Student: The target is a lipocalin-like domain-containing protein from Flavobacterium, possibly a single domain of it: MMKKIIPIIFILLAFTSCSDDDDNTNPLIGSWKLVKTRNFVYGAADYPNKETFTDYSDKNIVYTFDGKSNLTISIDGEKEEHEYEYKLDYLSGGPSSGEPKTQLVLIDNSKWTYGISDKGEMILGKSYVDGSDLYFVRQ

The starting binder is this nanobody, numbered sequentially along its chain: QVQLVESGGALVQPGGSLRLSCAASGFRLRYSNVRWYRQAPGKEREWVAGMIYVNGKTSYEDSVKGRFTISRDDARNTVYLQMNSLKPEDTAVYYCNVGSVLEYWGQGTQVTVSS

The two are predicted to dock like this:
Amino acid sequence: MMKKIIPIIFILLAFTSCSDDDDNTNPLIGSWKLVKTRNFVYGAADYPNKETFTDYSDKNIVYTFDGKSNLTISIDGEKEEHEYEYKLDYLSGGPSSGEPKTQLVLIDNSKWTYGISDKGEMILGKSYVDGSDLYFVRQ
Amino acid sequence: QVQLVESGGALVQPGGSLRLSCAASGFRLRYSNVRWYRQAPGKEREWVAGMIYVNGKTSYEDSVKGRFTISRDDARNTVYLQMNSLKPEDTAVYYCNVGSVLEYWGQGTQVTVSS
């Protein structure tokens, strides 16, 4: 195994998810179930390191991205409407910082990093600002 | 319009009590970890208290343990910080943070403890 299969699958998913959307094509389109988060917790004896995982697999939390920049979050069937963008942009700093652009998901203008785990889970990340990383499986 | 709005900050005398509120709108607070931070003039922002969603377990910075209590009311979409036995050292802008499903910060509310 010279090459990582997960990056190849990630590229294939990005291309196959765009076939019928006239307004926007991206690998996010569709429904994704939240399965866990990675978090930072300070000061507690039960959290001696700076990170923990929280299991959401028994909760009914679903993100649905459409091709028109809309994100619907369903929590136990109750829906909330948000806006999103899938774009290449600087995570922090600007062009003169020397940092490359990276693939981001903006939700209500808040930047999330985008990635795919070794298990094929979508990861929307805030760990770059000590926030949580959200792990999803496609529904 | 996603927002977190803190309220309840005030000027109080040492030994007094305040209850801070952090109201979320435009999203559901349920299944989120919640935290309070504070920043005194000329100092770095510091963590004060947190509550994890999984089991409701709370944690506190040593200097506020026993005096401050974090809580939440998911029906009102609101996080609270009850602050008792306030000291001048508690003077700061207090910020709420909600993370793990969506991450948001409030704009802060000023607490001043002075005689």
């Amino acid at each position: 195994m010279m090459k990582k299969i997960i990056p190849i699958i990630f590229i294939l998913l990005a291309f196959t998810s765009c076939s019928d959307d006239d307004d926007n094509t991206n690998p996010l389109i569709g429904s994704w179930k939240l399965v866990k988060t990675r978090n930072f917790v300070y000061g507690a004896a039960d959290y001696p390191n700076k990170e923990t995982f929280t299991d959401y697999s028994d909760k009914n939390i679903v993100y649905t991205f459409d091709g028109k920049s809309n994100l619907t979050i369903s929590i136990d069937g109750e829906k909330e409407e948000h806006e999103y963008e899938y774009k290449l942009d600087y995570l922090s700093g600007g062009p003169s910082s020397g940092e490359p652009k990276t693939q981001l998901v903006l939700i209500d203008n808040s930047k999330w990093t985008y990635g795919i785990s070794d298990k094929g889970e979508m990861i929307l990340g805030k760990s770059y600002v000590d926030g949580s990383d959200l792990y999803f499986v496609r529904q | 319009q996603v927002q977190l709005v803190e309220s309840g900050g005030a000027l109080v005398q040492p030994g007094g009590s305040l209850r801070l509120s952090c109201a979320a709108s435009g999203f559901r607070l349920r299944y989120s970890n919640v935290r309070w931070y504070r920043q005194a003039p000329g100092k770095e922002r510091e963590w004060v208290a947190g509550m994890i969603y999984v089991n409701g377990k709370t944690s506190y910075e040593d200097s506020v343990k026993g005096r401050f209590t974090i809580s939440r009311d998911d029906a009102r979409n609101t996080v609270y910080l009850q602050m008792n036995s306030l000291k001048p050292e508690d003077t700061a802008v207090y910020y709420c943070n909600v993370g793990s499903v969506l991450e948001y910060w409030g704009q802060g509310t000023q607490v001043t403890v002075s005689s």

How does it sit?

Tutor: It has no reliably predicted position on the target. All structures and binding outcomes here are computed, and none is an experimental measurement.

Student: The first candidate makes the substitution L102V in CDR3, where the leucine has no contacts we can assign. What happens?

Tutor: It ranks lower than the start, which remains the incumbent, our best design so far. Valine is shorter, but the binder is still unplaced, so no contact explains the drop.

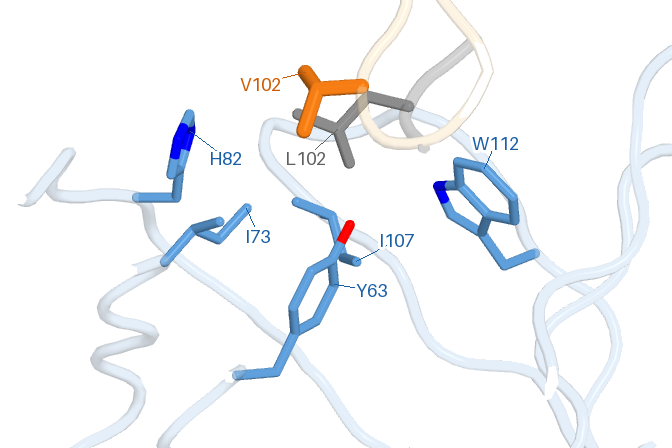
L102V with the old side chain in gray, the new in orange, and target residues including Y63, I73 and W112 in blue. The close-ups each come from a single predicted structure, whose polar contacts are dashed; the text goes by what most predictions agree on, which may be fewer bonds.

Student: What about V54Y in CDR2, whose valine also has no known partner?

Tutor: This comes out behind in the prediction. The bigger aromatic side chain brings no definite pose, and the cause is unclear.

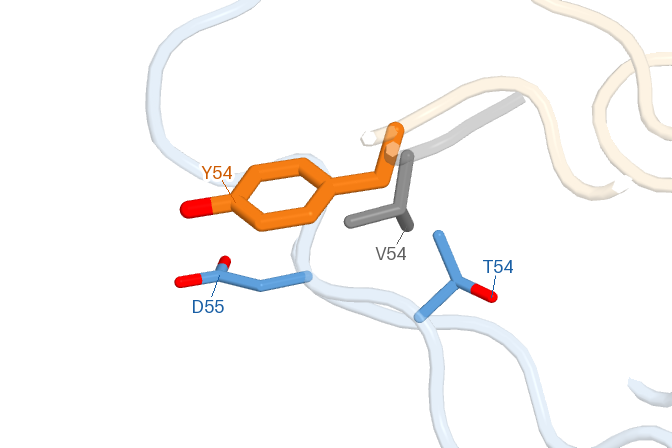
V54Y with target T54 and D55.

Student: R35K exchanges one positive side chain for another in CDR1, again with no contacts to go on.

Tutor: The ranking is about level, and the placement stays uncertain. The start remains the incumbent.

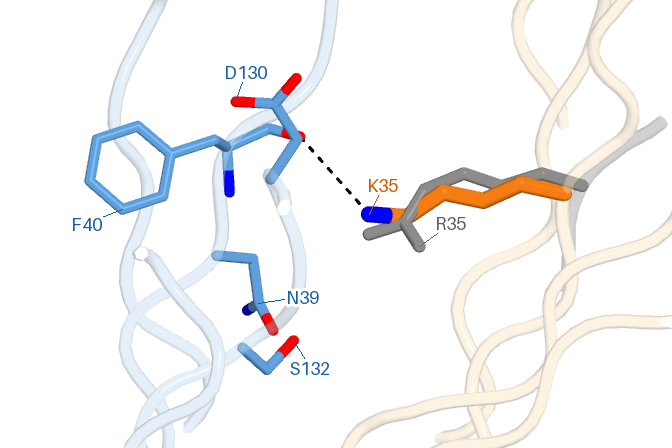
R35K with target N39, F40, D130 and S132.

Student: And Y53F in CDR2 with S100K and V101G in CDR3, none of them at an established contact?

Tutor: The candidate ranks lower and is dropped. It removes hydroxyls, adds a charge and makes CDR3 more flexible, but without a trustworthy pose I cannot say which matters.

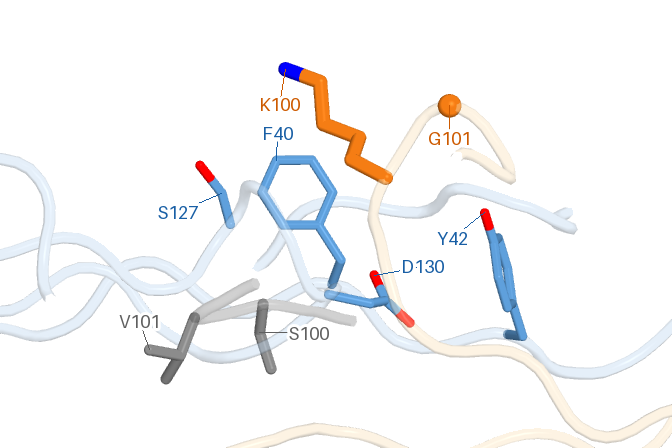
S100K and V101G, superimposed on the earlier binder, with target F40, Y42, S127 and D130.

Student: Next are R28T in CDR1 and V101I in CDR3. Neither old residue has a defined partner.

Tutor: The pair ranks higher and becomes the incumbent, now with a credible pose. Binder T28 makes a backbone hydrogen bond to target E80. Binder I101 rests against target L34 and Y56 and hydrogen-bonds through its backbone to Y63. Isoleucine's extra carbon may fill that hydrophobic patch better, though the two substitutions share the credit.

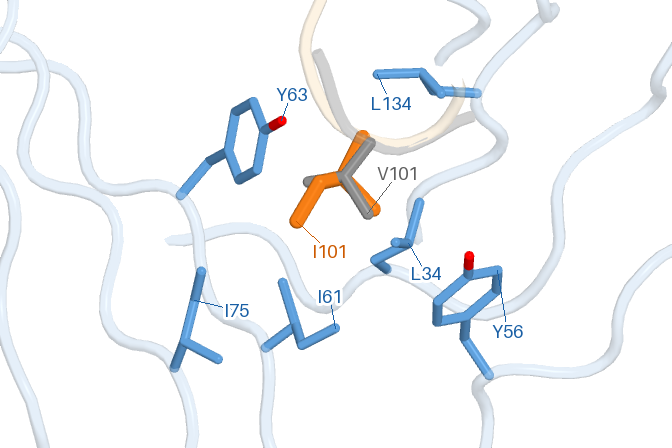
V101I with target L34, Y56, I61 and Y63.

Student: Then come G26T, Y31R and L102F. What do the old residues touch?

Tutor: Binder G26 grazes target E80, and binder L102 lies against target I73. Binder Y31 nestles among target K59, I61 and I75, with a hydrogen bond to D76 and a backbone one to Y56. The candidate ranks far lower, loses its defined pose and is discarded. Arginine may be a poor substitute for a ring beside isoleucines and a positive lysine, but the other substitutions could contribute.

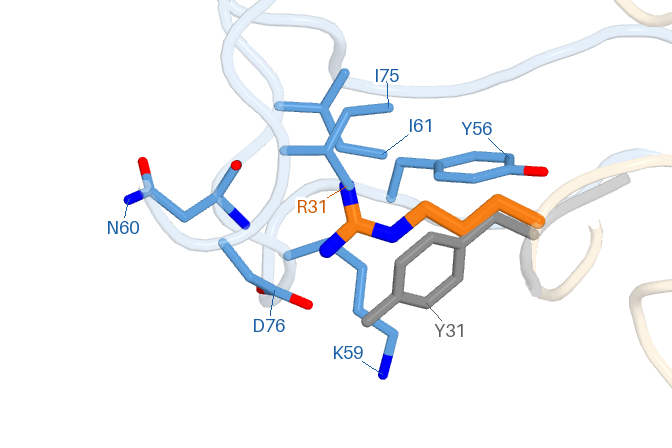
Y31R in an overlay with target Y56, K59, I61, I75 and D76.

Student: How does L102Y fare alone, replacing that leucine on target I73?

Tutor: It comes out ahead in the prediction and is kept. Binder Y102 hydrogen-bonds to target E80. Tyrosine probably suits this spot because it offers a largely nonpolar body with a hydroxyl that can reach the acid.

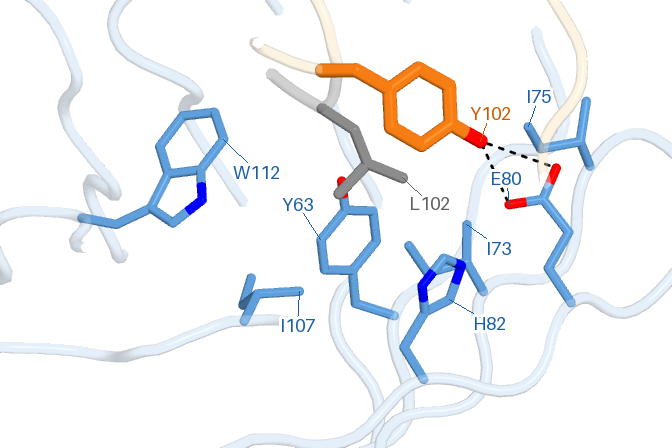
L102Y with target Y63, I73, E80 and H82.

Student: I101K changes the isoleucine that touches target L34 and Y56 and bonds through its backbone to Y63.

Tutor: That ranks far lower, and the binder no longer has a dependable placement. This lone substitution shows that position 101 matters, most likely because burying a charge in a hydrophobic patch is costly. I101 stays.

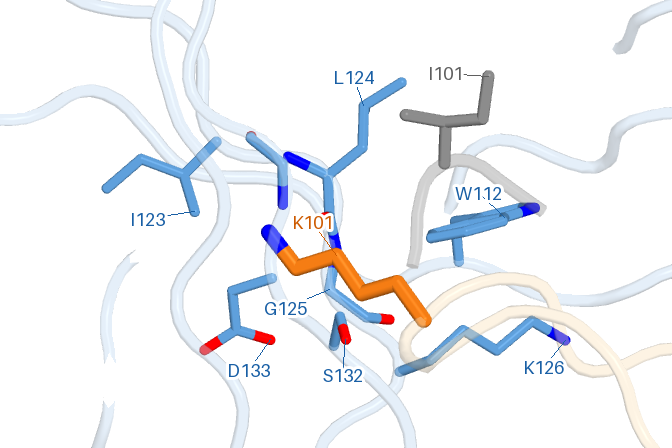
I101K in an overlay with target W112, K126, S132 and L134.

Student: What of G26T, F27Y, Y31R and Y53L together?

Tutor: Binder G26 brushes target E80 and H82, and binder F27 brushes E80. Binder Y31 holds its site around target I61, I75 and D76, while binder Y53 leans on target T54 and Y56 and hydrogen-bonds to K59. The candidate comes out far behind in the prediction, with no clear pose, so the incumbent stands. Losing Y31 is again a plausible cause, but it is not isolated.

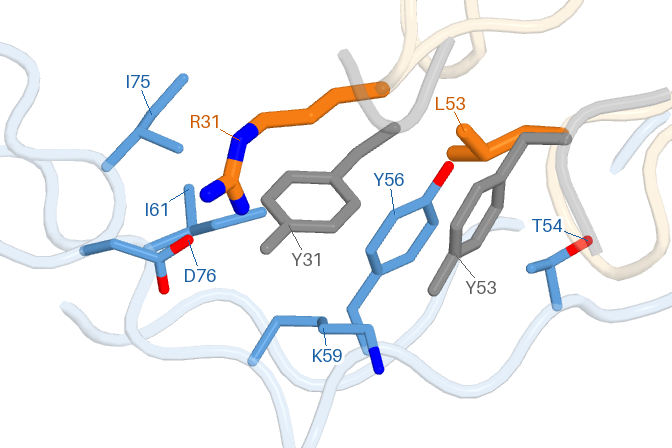
Y31R and Y53L in an overlay with target T54, Y56, K59, I75 and D76.

Student: G26L, F27Y and Y31S alter the same light contacts near target E80 and the tyrosine beside D76. Does serine behave differently?

Tutor: This candidate also ranks far lower, has no settled pose and is set aside. Serine keeps a hydroxyl but lacks the ring's reach and surface. Still, each candidate that replaces Y31 also replaces G26, so the glycine's small size or backbone freedom could matter too.

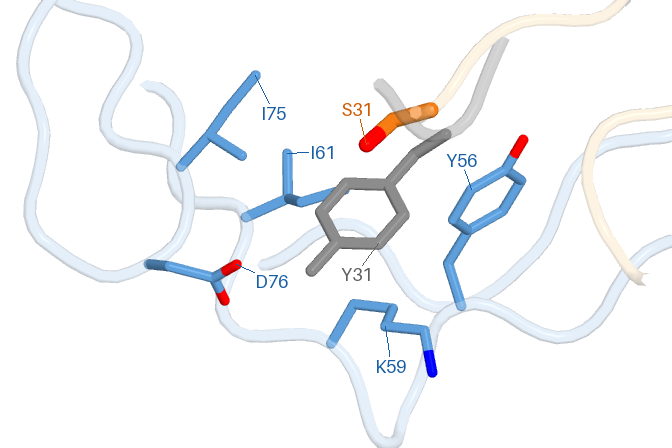
Y31S in an overlay with target Y56, K59, I61, I75 and D76.

Student: Now take S59G in CDR2 with S100L, I101L and Y102K.

Tutor: Binder S59 only skims target G43. In CDR3, S100 hydrogen-bonds to target Y56, I101 sits on target L34 and Y56, and Y102 bonds to target E80. The result is far behind the incumbent in the prediction, and the pose becomes uncertain. Remodelling adjacent contact residues at once probably spoils the loop's fit. None of it is kept.

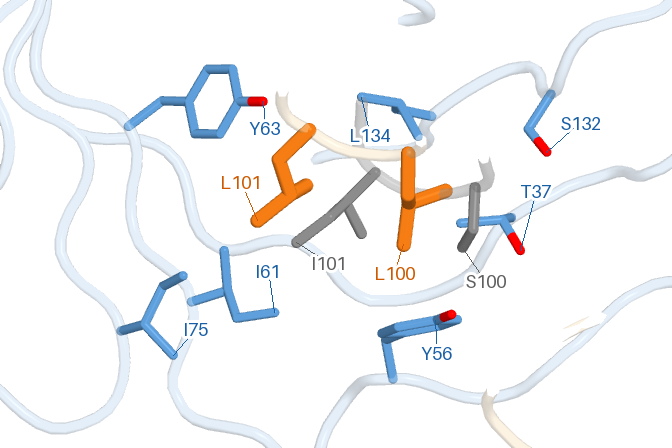
I101L and S100L with target T37, Y56, Y63 and L134.

Student: V54D puts an acid in place of a valine that rests on target T54. What does that do?

Tutor: It ranks higher and gives us a new incumbent. Binder D54 still rests on target T54, while new hydrogen bonds appear elsewhere, from binder R35 to the backbone of target F40 and from binder S100 to target T37. The local contact does not explain the gain, which may come from a subtle resettling of the loops.

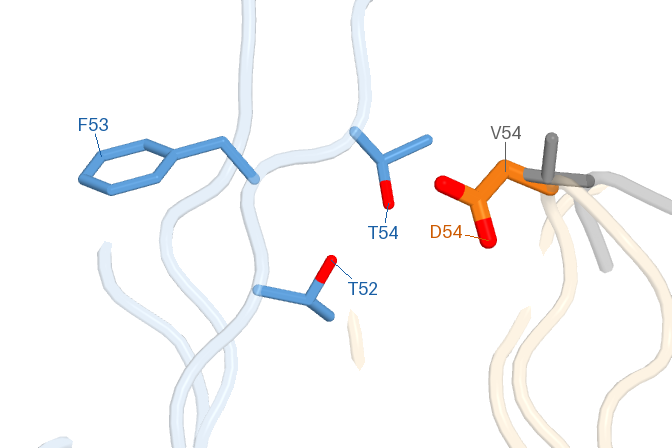
V54D with target T52, F53 and T54.

Student: What about D54G, K57E and S100P?

Tutor: Binder D54 touches target T54. Binder K57 forms a salt bridge with target D46 and lies against Y47. Binder S100 hydrogen-bonds to target T37 and Y56, and through its backbone to S132. The candidate ranks far lower and is not kept. Its pose shifts, and binder G54 and E57 have no lasting contacts, though binder P100 meets target T37, S132 and L134. Binder R35 and W47 also lose their hold around target F40 to G43. Reversing the charge beside target D46 is a likely, unproven culprit.

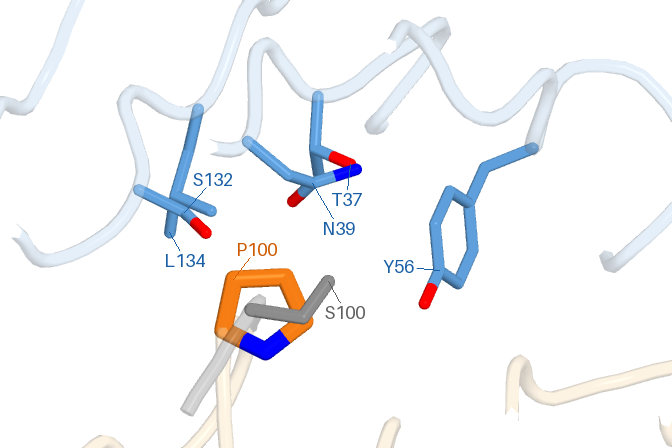
S100P with target T37, Y56, S132 and L134.

Student: The next candidate combines R35S, Y53L, G99E and E103Y. What is there beforehand?

Tutor: Binder R35 hydrogen-bonds to the backbone of target F40 and to D130, and touches Y42. Binder Y53 leans on target T54 and Y56, binder G99 has no regular partner, and binder E103 lies against target W112 and K126. The combination comes out ahead in the prediction and takes over as incumbent.

The pose moves. Binder Y103 covers target W112, K126, V129 and G131 and hydrogen-bonds to the V129 backbone, while binder D54 gains a salt bridge to target K59. Binder E99 makes only glancing contact, S35 and L53 make none consistently, and S100 loses its bonds to target T37 and S132. The broad aromatic contact may outweigh those losses, although its share cannot be separated.

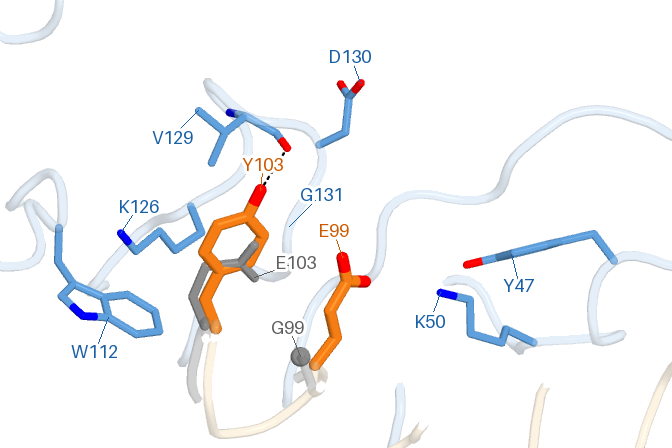
E103Y and G99E with target Y47, W112, K126, V129 and G131.

Student: And E99Y, I101V, Y102L and Y103E?

Tutor: Binder E99 grazes target Y47, D130 and G131. Binder I101 contacts target Y56 and Y63, Y102 bonds to target E80, and Y103 spans the patch from target W112 to G131. This ranks lower, leaving the incumbent in place. Binder Y99 reaches target N39 and V41, V101 keeps the isoleucine's partners, and L102 settles among target Y63, I73, I107 and W112. However, the bond to E80 is gone, and binder E103 retains only target W112 and K126. I infer that the new contacts do not make up for those two tyrosines.

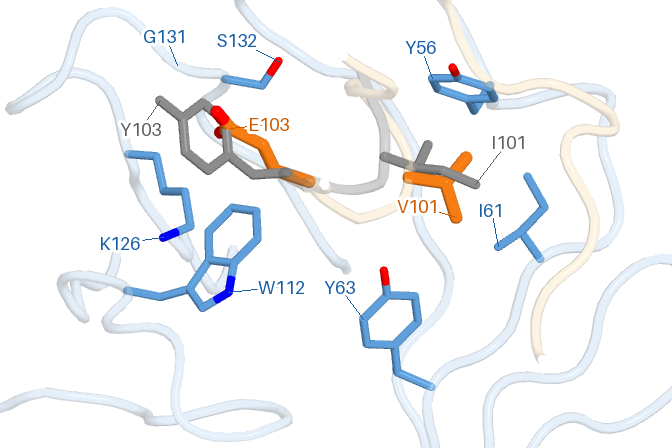
I101V and Y103E with target Y56, Y63, W112 and K126.

Student: How about S32N, I52N and S100P?

Tutor: Binder S32 and I52 have no persistent target contacts, and binder S100 hydrogen-bonds to target Y56. The candidate ranks higher and is adopted. Neither asparagine finds a steady partner, while binder P100 presses against target T37 and Y56. Proline may stiffen CDR3 in a useful shape. It also appears in the candidate with K57E that ranks far lower, so its value may depend on the accompanying substitutions and the pose.

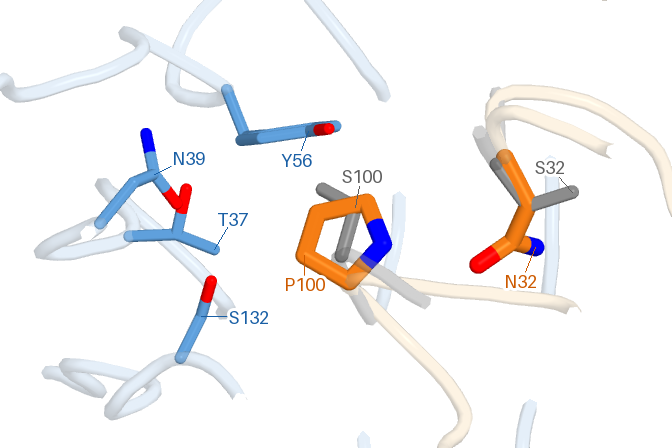
S100P and S32N with target T37, N39, Y56 and S132.

Student: Which design is best overall?

Tutor: That last incumbent, which ranks far higher than the start and has a confidently predicted interface: QVQLVESGGALVQPGGSLRLSCAASGFTLRYNNVSWYRQAPGKEREWVAGMNLDNGKTSYEDSVKGRFTISRDDARNTVYLQMNSLKPEDTAVYYCNVEPIYYYWGQGTQVTVSS

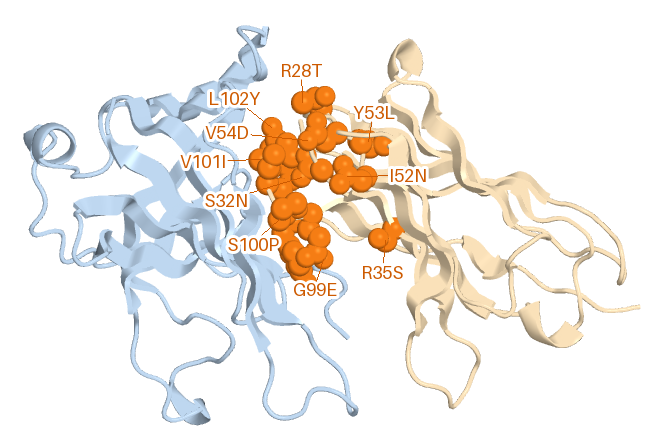
The final complex, with the target in pale blue, the binder in pale orange and side chains that differ from the start as orange spheres.

Student: So what does this target want from a binder?

Tutor: The predictions favor a CDR3 that lays nonpolar surface across the target's strands and adds hydrogen bonds at the edges. That means isoleucine at 101 against target L34 and Y56, tyrosine at 102 touching target I73 and bonding to E80, and tyrosine at 103 over target W112, K126 and V129. Proline at 100 fits against target T37 and Y56 in this setting.

In CDR1, they favor keeping Y31 against target K59, I75 and D76. It is supported by binder R30, salt-bridged to target D76, and binder T28, which touches target I75 and bonds through its backbone to E80. In CDR2, an acid at 54 pairs with target K59, and framework V2 adds a contact with target D108.

The clearest thing to avoid is lysine at 101. The predictions also disfavor replacing G26 and Y31 together and, less certainly, putting an acid at 57 or giving up the tyrosines at 102 and 103.